Client: What does it take to cover a site where exposed hydrophobic side chains lie among histidines and acidic residues? The target is a DUF5753 domain-containing protein from an unclassified Streptomyces, and I have a 94-residue minibinder.

Target: MEQLARASNKRGWWLNYEWAAKPEYADFITLESDATYIRTWQPLFLPGLLQTDDYLRALLGAGLKVHTPEAVDEMVAILQTRRKVIEEHGARFVAVIWEPALTAPMPSVKAHRDHLLHILNVAQRQNISVQVLPATEWEAAHMASHFVMFNFGPEPAPEAVAFDSATSTVIIEDFEEMATHAQIFEALGSAALTPAQSLIFLREHIASIPESEKEQ

Starting binder: MRRWHELTREERIEIHRRNYPGQPVPSLAGERLEVEMMQAIEAPLVRELLAIWEAYQADPGEASAADFSRQYLALLDRSDELFAEAERIVRALD

Here is the predicted structure of the unmutated complex.
Amino acid sequence: MEQLARASNKRGWWLNYEWAAKPEYADFITLESDATYIRTWQPLFLPGLLQTDDYLRALLGAGLKVHTPEAVDEMVAILQTRRKVIEEHGARFVAVIWEPALTAPMPSVKAHRDHLLHILNVAQRQNISVQVLPATEWEAAHMASHFVMFNFGPEPAPEAVAFDSATSTVIIEDFEEMATHAQIFEALGSAALTPAQSLIFLREHIASIPESEKEQ
Amino acid sequence: MRRWHELTREERIEIHRRNYPGQPVPSLAGERLEVEMMQAIEAPLVRELLAIWEAYQADPGEASAADFSRQYLALLDRSDELFAEAERIVRALD
């Protein structure tokens, strides 16, 4: 409850990491830490809050950008703390993920399979919901960039909207843009598989991954 | 101390300036422009991911998975560069 006010007057826990000290990322982490309800649309990425340490390390190691081991350790430590908002603090989390992004065998078949097992596991929790938007719904996926919406109180209207990437964070406070994104999220959720159908889809996809490829 | 949602935009701007002196604060017009730029950047990337994914679905296997992973990671890196450039452009206007 007091974290945002304290962060506004004190540096937060992430300020111990040099690359994470950028103002916009610090604001994003503060919003995320204080949120009681988080909704995210992800057409190209898997949501950061659903990523494991091993998955993040595999992504950073396989990417085109070279990172020092120290920077990778810092990114992982930040992720460990970030996940607590949904895994320990009980914030409601709803993710709509586009099927191609969810089912891509990257960065390796093993890392991908282990990540999906983690998603399946955490989605069993009462506060975590994952929905798959089918690949055939590409027109819906095409209409909006990724975003996350935050609530801090009981009202359904989002109180902040953010766009977050590895190198850039944008926080939107414009009322009309927030309202538009709330409508977009509702439409995406309606076009997506239900949470129950999405878990079935995920189990079936994991089961389709050959045993020999799991070792990579 | 008040929580984030209890603050006005002016109060948030003041806190930002105190905590990050010399760092720009985007305007509401800058926010709208940035949303438009993000959509313009990401729409083609969605189509590219779909194409890469469909090619993998048509001929799955270890070699195809490795090729998909390489193309997908390149797409993600390009996405990050484009979003960072969009942020720089908007900040320069504010």

Consultant: It takes nonpolar packing in the middle and polar partners around it. The binder's second and third helices cover target L44, F45 and W98, with salt bridges farther out. Every structure and outcome here is computed, with no laboratory measurement behind it.

Client: Is the A65P variant a stronger binder?

Consultant: No, it is predicted to bind about as well. In the third helix, alanine rests against target P105. Proline keeps that contact and reaches V109, without displacing the starting design as incumbent.

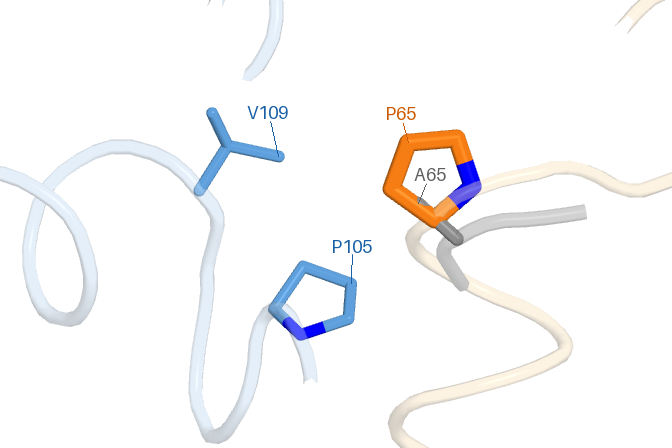
A65P beside target P105 and V109, with the old side chain gray, the new one orange and target residues blue. Each close-up shows one of several predicted models, with close polar atoms joined by dashes; the text follows the consensus of the predictions, so the two can differ.

Client: Does L45D make this a better binder?

Consultant: No, a far worse one in the predictions. This second-helix leucine lies against target L44. Aspartate still touches it, but the pose shifts and binder V46 loses L44. Burying a charge against a hydrophobic side chain is the likely cost.

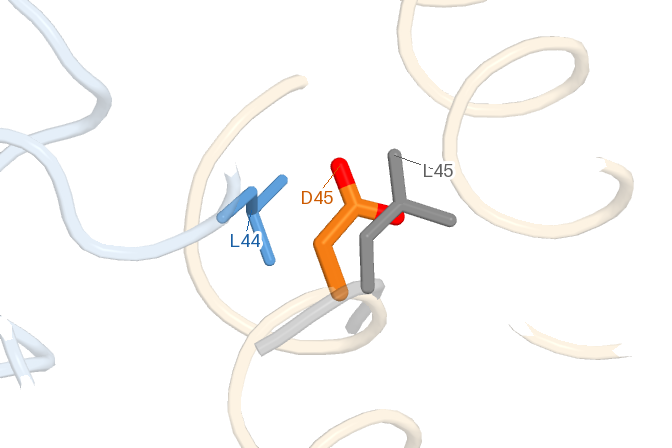
L45D beside target L44.

Client: Could E42V give the binder a tighter hold?

Consultant: No, the predicted hold stays similar. The second-helix glutamate hydrogen-bonds to the side chain and backbone of target H146. Valine gives up those bonds but still meets L44 and S145, so they appear dispensable.

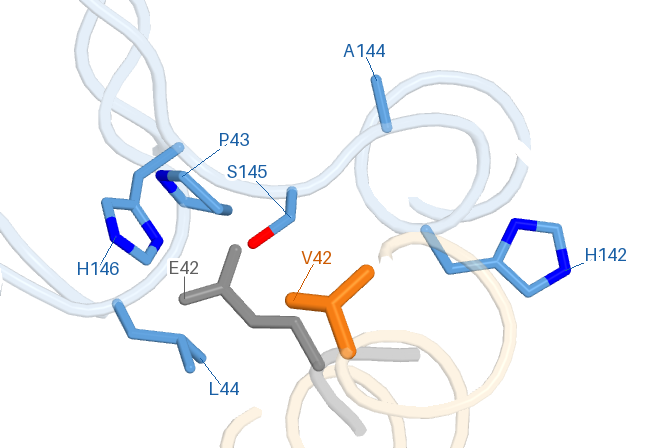
E42V near target L44, S145 and H146.

Client: Is the A43L variant a stronger binder?

Consultant: No, its computed binding is much the same. Leucine retains alanine's contact with target H142 and extends to A144. There seems to be room here, but little reward for filling it.

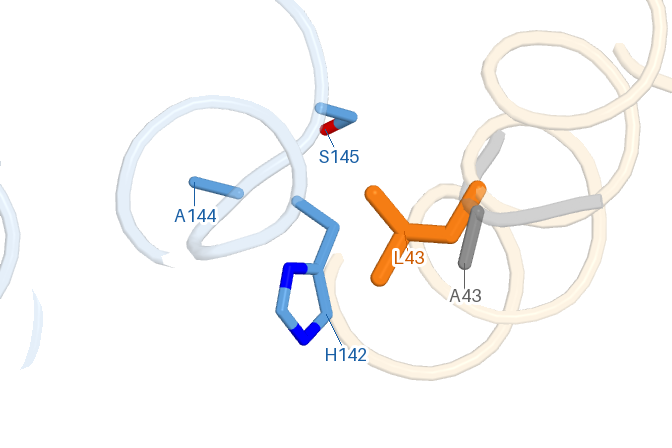
A43L near target H142 and A144.

Client: Does L73V improve the binder?

Consultant: No, it is predicted to be no different. In the third helix, leucine touches target A62 and M106. The shorter valine reaches only A62, a loss that is apparently tolerated.

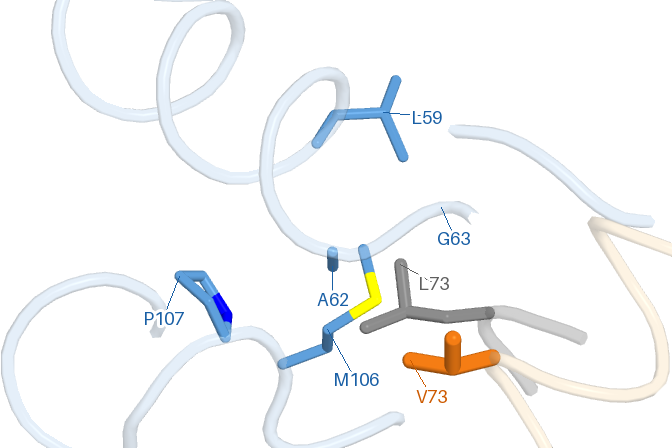
L73V near target A62 and M106.

Client: Could H5R tighten the hold?

Consultant: No, the modelled hold stays similar. Histidine, in the binder's opening loop, leans on target F152. Arginine leaves that ring and only grazes E159, forming no steady salt bridge.

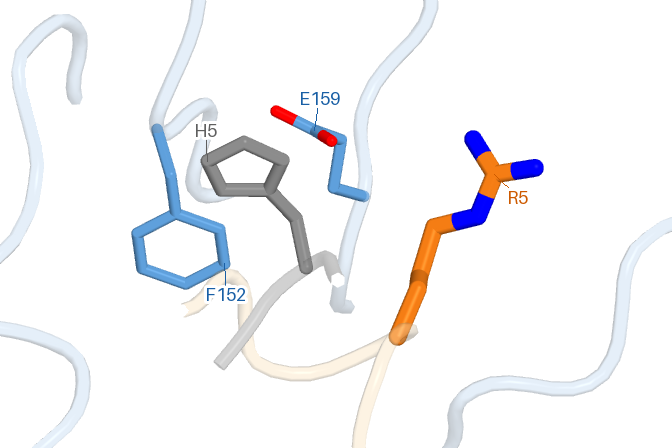
H5R with target F152 and E159.

Client: Is the E87Q variant stronger?

Consultant: No, it is expected to bind about as well. This third-helix glutamate hydrogen-bonds to target S168 but sits near the like-charged E24. Glutamine removes that repulsion and bonds to the T169 backbone instead, with no net benefit.

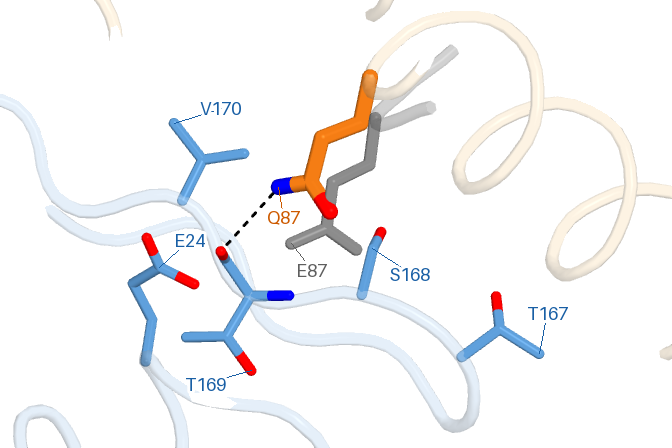
E87Q near target E24, S168 and T169.

Client: Does Y72F make a better binder?

Consultant: No, the predictions put it level. The third-helix tyrosine hydrogen-bonds to the backbone of target L44. Phenylalanine loses that bond, keeps A104 and M106, and nestles against L44 and A101. The ring probably matters more than the hydroxyl.

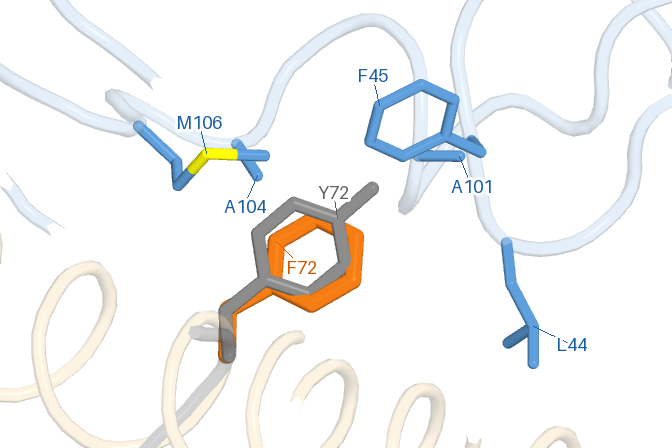
Y72F among target L44, A101, A104 and M106.

Client: Could Q71R give a tighter hold?

Consultant: Yes, a tighter hold is predicted, and this candidate becomes the incumbent. Neither residue makes steady contact with the target from this third-helix position. Elsewhere, binder R3 and W4 gain hydrogen bonds to target D34, while binder W53 loses its bond to target T103. The contacts do not clearly explain the gain.

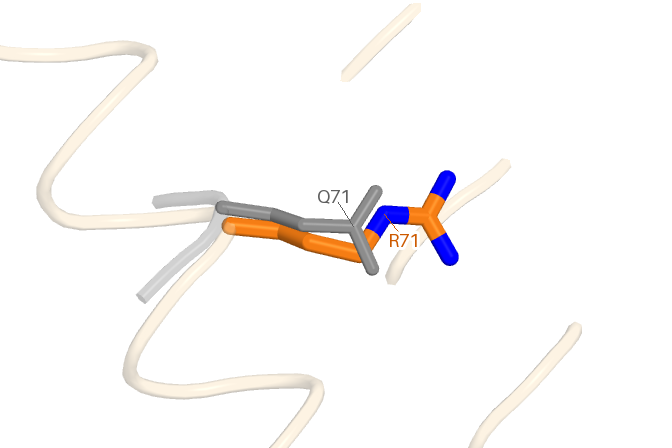
Q71R, with no target residue close enough to be drawn.

Client: On that incumbent, is the L28M variant stronger?

Consultant: No, predicted binding is about equal. Leucine, early in the second helix, touches target E173, whereas methionine finds no lasting partner. That contact seems to contribute little.

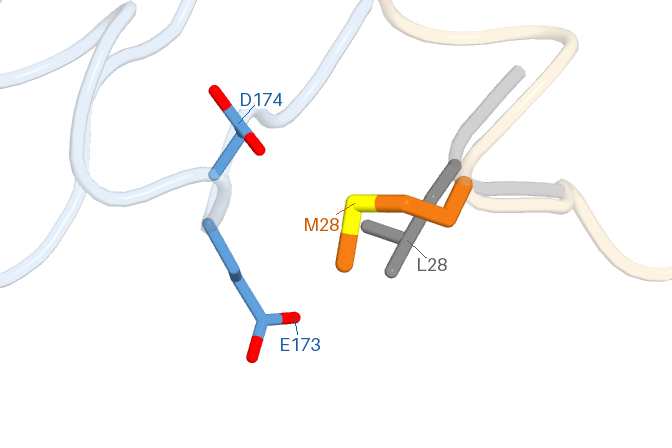
L28M near target E173 and D174.

Client: Does E42R make a better binder?

Consultant: No, a worse one, as modelled. Arginine abandons glutamate's contacts with target P43, L44 and H146, lying instead along H142, A144 and S145 and bonding to the H142 backbone. Valine is tolerated without the H146 bonds, so the likelier trouble is arginine's length, its positive charge or the lost L44 contact.

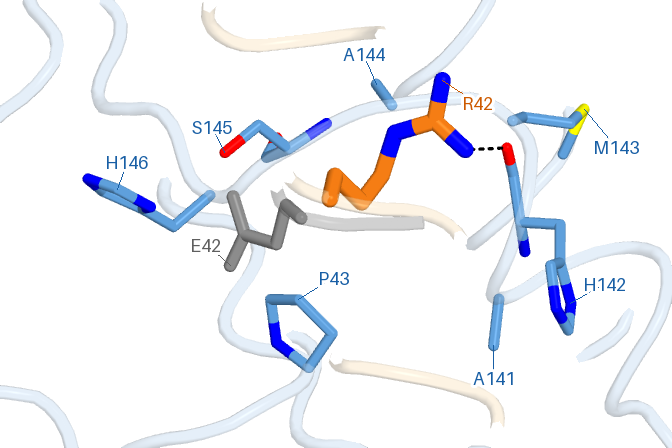
E42R near target P43, H142, S145 and H146.

Client: Could D77A tighten the hold?

Consultant: No, the computed hold stays similar. The third-helix aspartate sits against target G63 and L64 and hydrogen-bonds to the L64 backbone. Alanine merely brushes L64, though binder E81 now touches it and may compensate.

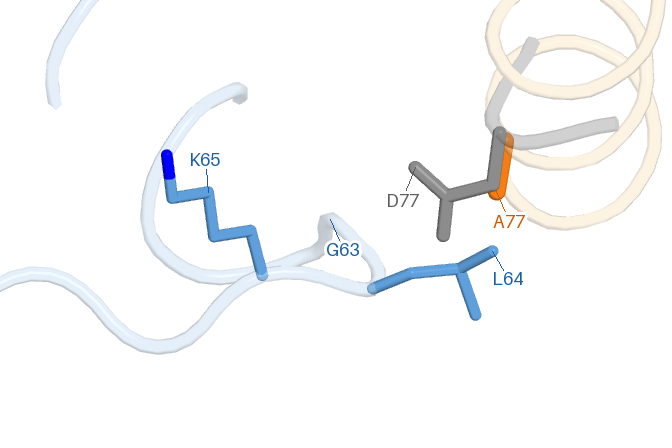
D77A beside target G63 and L64.

Client: Is the L50W variant a stronger binder?

Consultant: No, it is predicted to bind about as well. This second-helix leucine contacts target W98 and W138. Tryptophan keeps both and spreads to A135 and T136, but the added coverage brings no advantage.

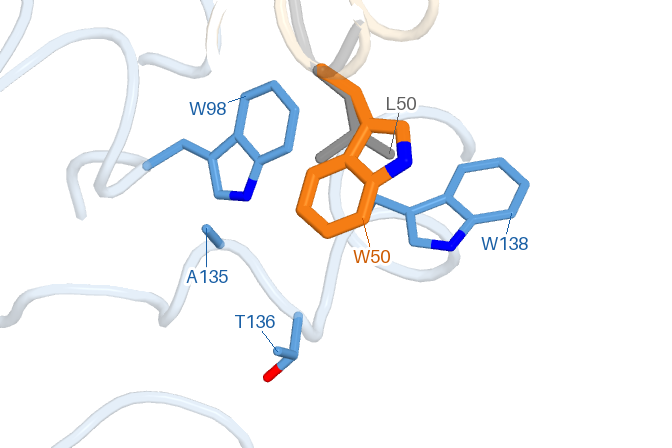
L50W among target W98, A135, T136 and W138.

Client: Does A65I improve the binder?

Consultant: No, it is predicted to be worse. Alanine only skims target P105 in the incumbent. Isoleucine presses against P105 and V109, while binder S69 loses P105 and binder L73 loses target P107. Its branched bulk may nudge the helix, but proline reaches the same partners harmlessly in the starting design, so the cause is uncertain.

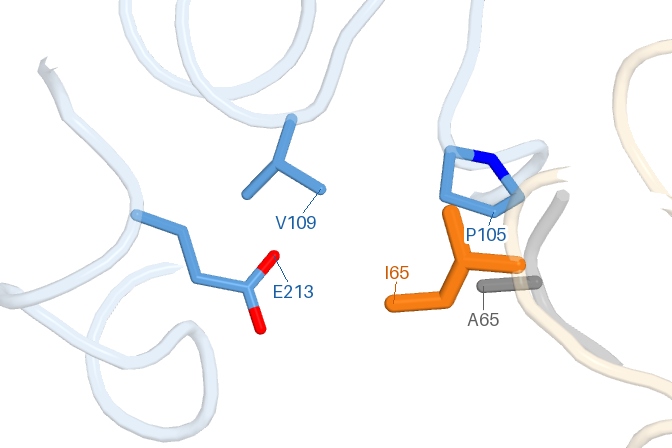
A65I beside target P105 and V109.

Client: Could L50Y give a tighter hold?

Consultant: No, the expected hold is similar. Tyrosine preserves leucine's contacts with target W98 and W138 and adds A135. As with tryptophan, this suggests that leucine already supplies the useful packing.

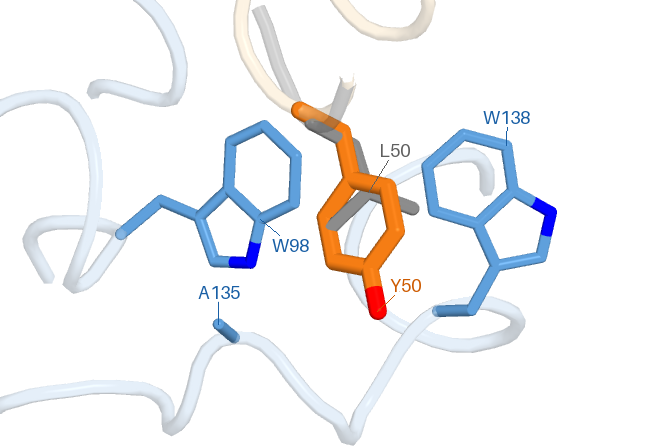
L50Y among target W98, A135 and W138.

Client: Is the D80N variant a stronger binder?

Consultant: Yes, it is predicted to be stronger, and it becomes the incumbent, retaining Q71R. In the third helix, aspartate touches target A166 and makes a backbone hydrogen bond with T167. Asparagine keeps the bond and settles against F45 and T167. A neutral amide is plausibly easier to bury beside phenylalanine than a carboxylate. Binder E31 and V35 also gain contact with target V170.

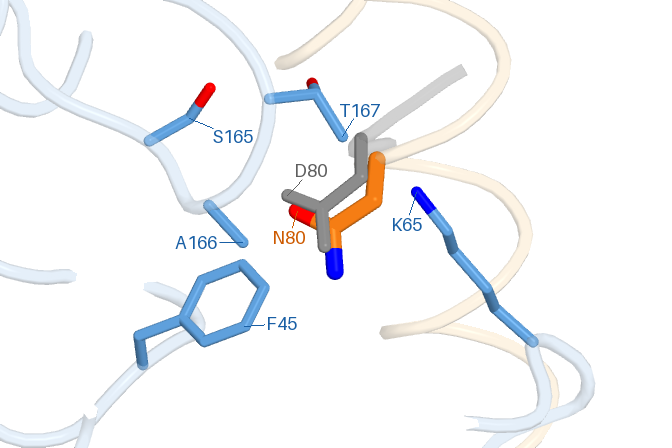
D80N near target F45, A166 and T167.

Client: Does E34L make a better binder?

Consultant: No, it is no different in the predictions. Glutamate and leucine both rest on target V170 from the second helix. Leucine looks the more natural partner, but binder N80 loses its packing against target T167, which may offset any benefit.

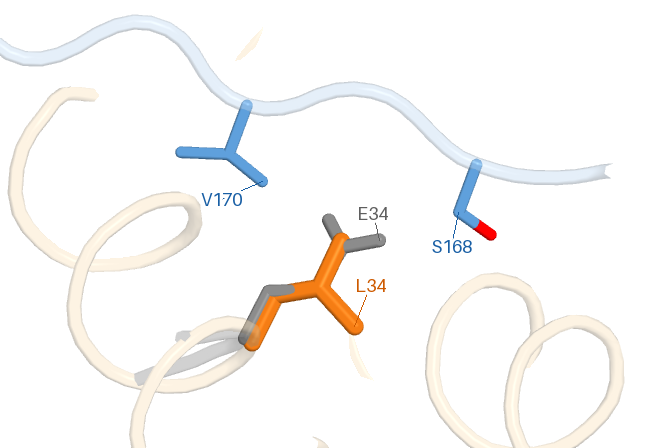
E34L near target S168 and V170.

Client: Which design comes out best overall?

Consultant: The one carrying Q71R+D80N. It is predicted to bind better than the start, and its interface is modelled with confidence.

Final binder: MRRWHELTREERIEIHRRNYPGQPVPSLAGERLEVEMMQAIEAPLVRELLAIWEAYQADPGEASAADFSRRYLALLDRSNELFAEAERIVRALD

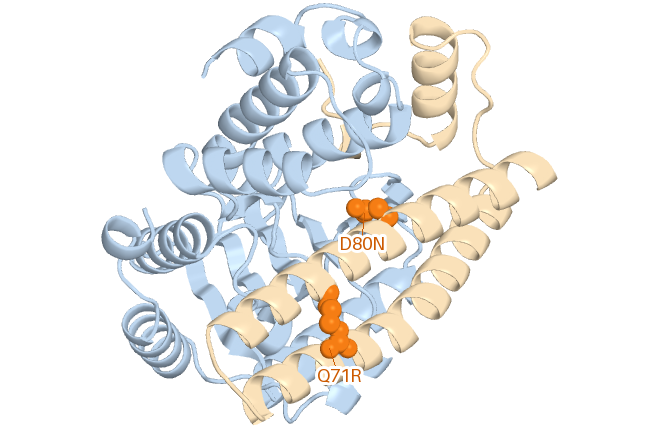
The whole final complex, with the target pale blue, the binder pale orange and the Q71R+D80N side chains as orange spheres.

Client: So what does this target want from a binder?

Consultant: The predictions favor a hydrophobic core. Binder L45, L49, L75 and L76 surround target L44, binder V46 and L50 cover target W98, and binder W53, F68 and Y72 line the target's stretch from E99 to M106. At the rim, binder R12, R32 and R91 pair with target acids. Of these positions, only 45, 50 and 72 are probed by mutations.

On the binder, the predictions favor leucine at 45, a neutral amide at 80 near target F45, and arginine at 71, for unclear reasons. Position 72 accepts either tyrosine or phenylalanine, and 50 accepts leucine or a large aromatic. Extra contacts alone do not assure a gain. The choices to avoid are arginine at 42, isoleucine at 65 and, above all, aspartate at 45 against target L44.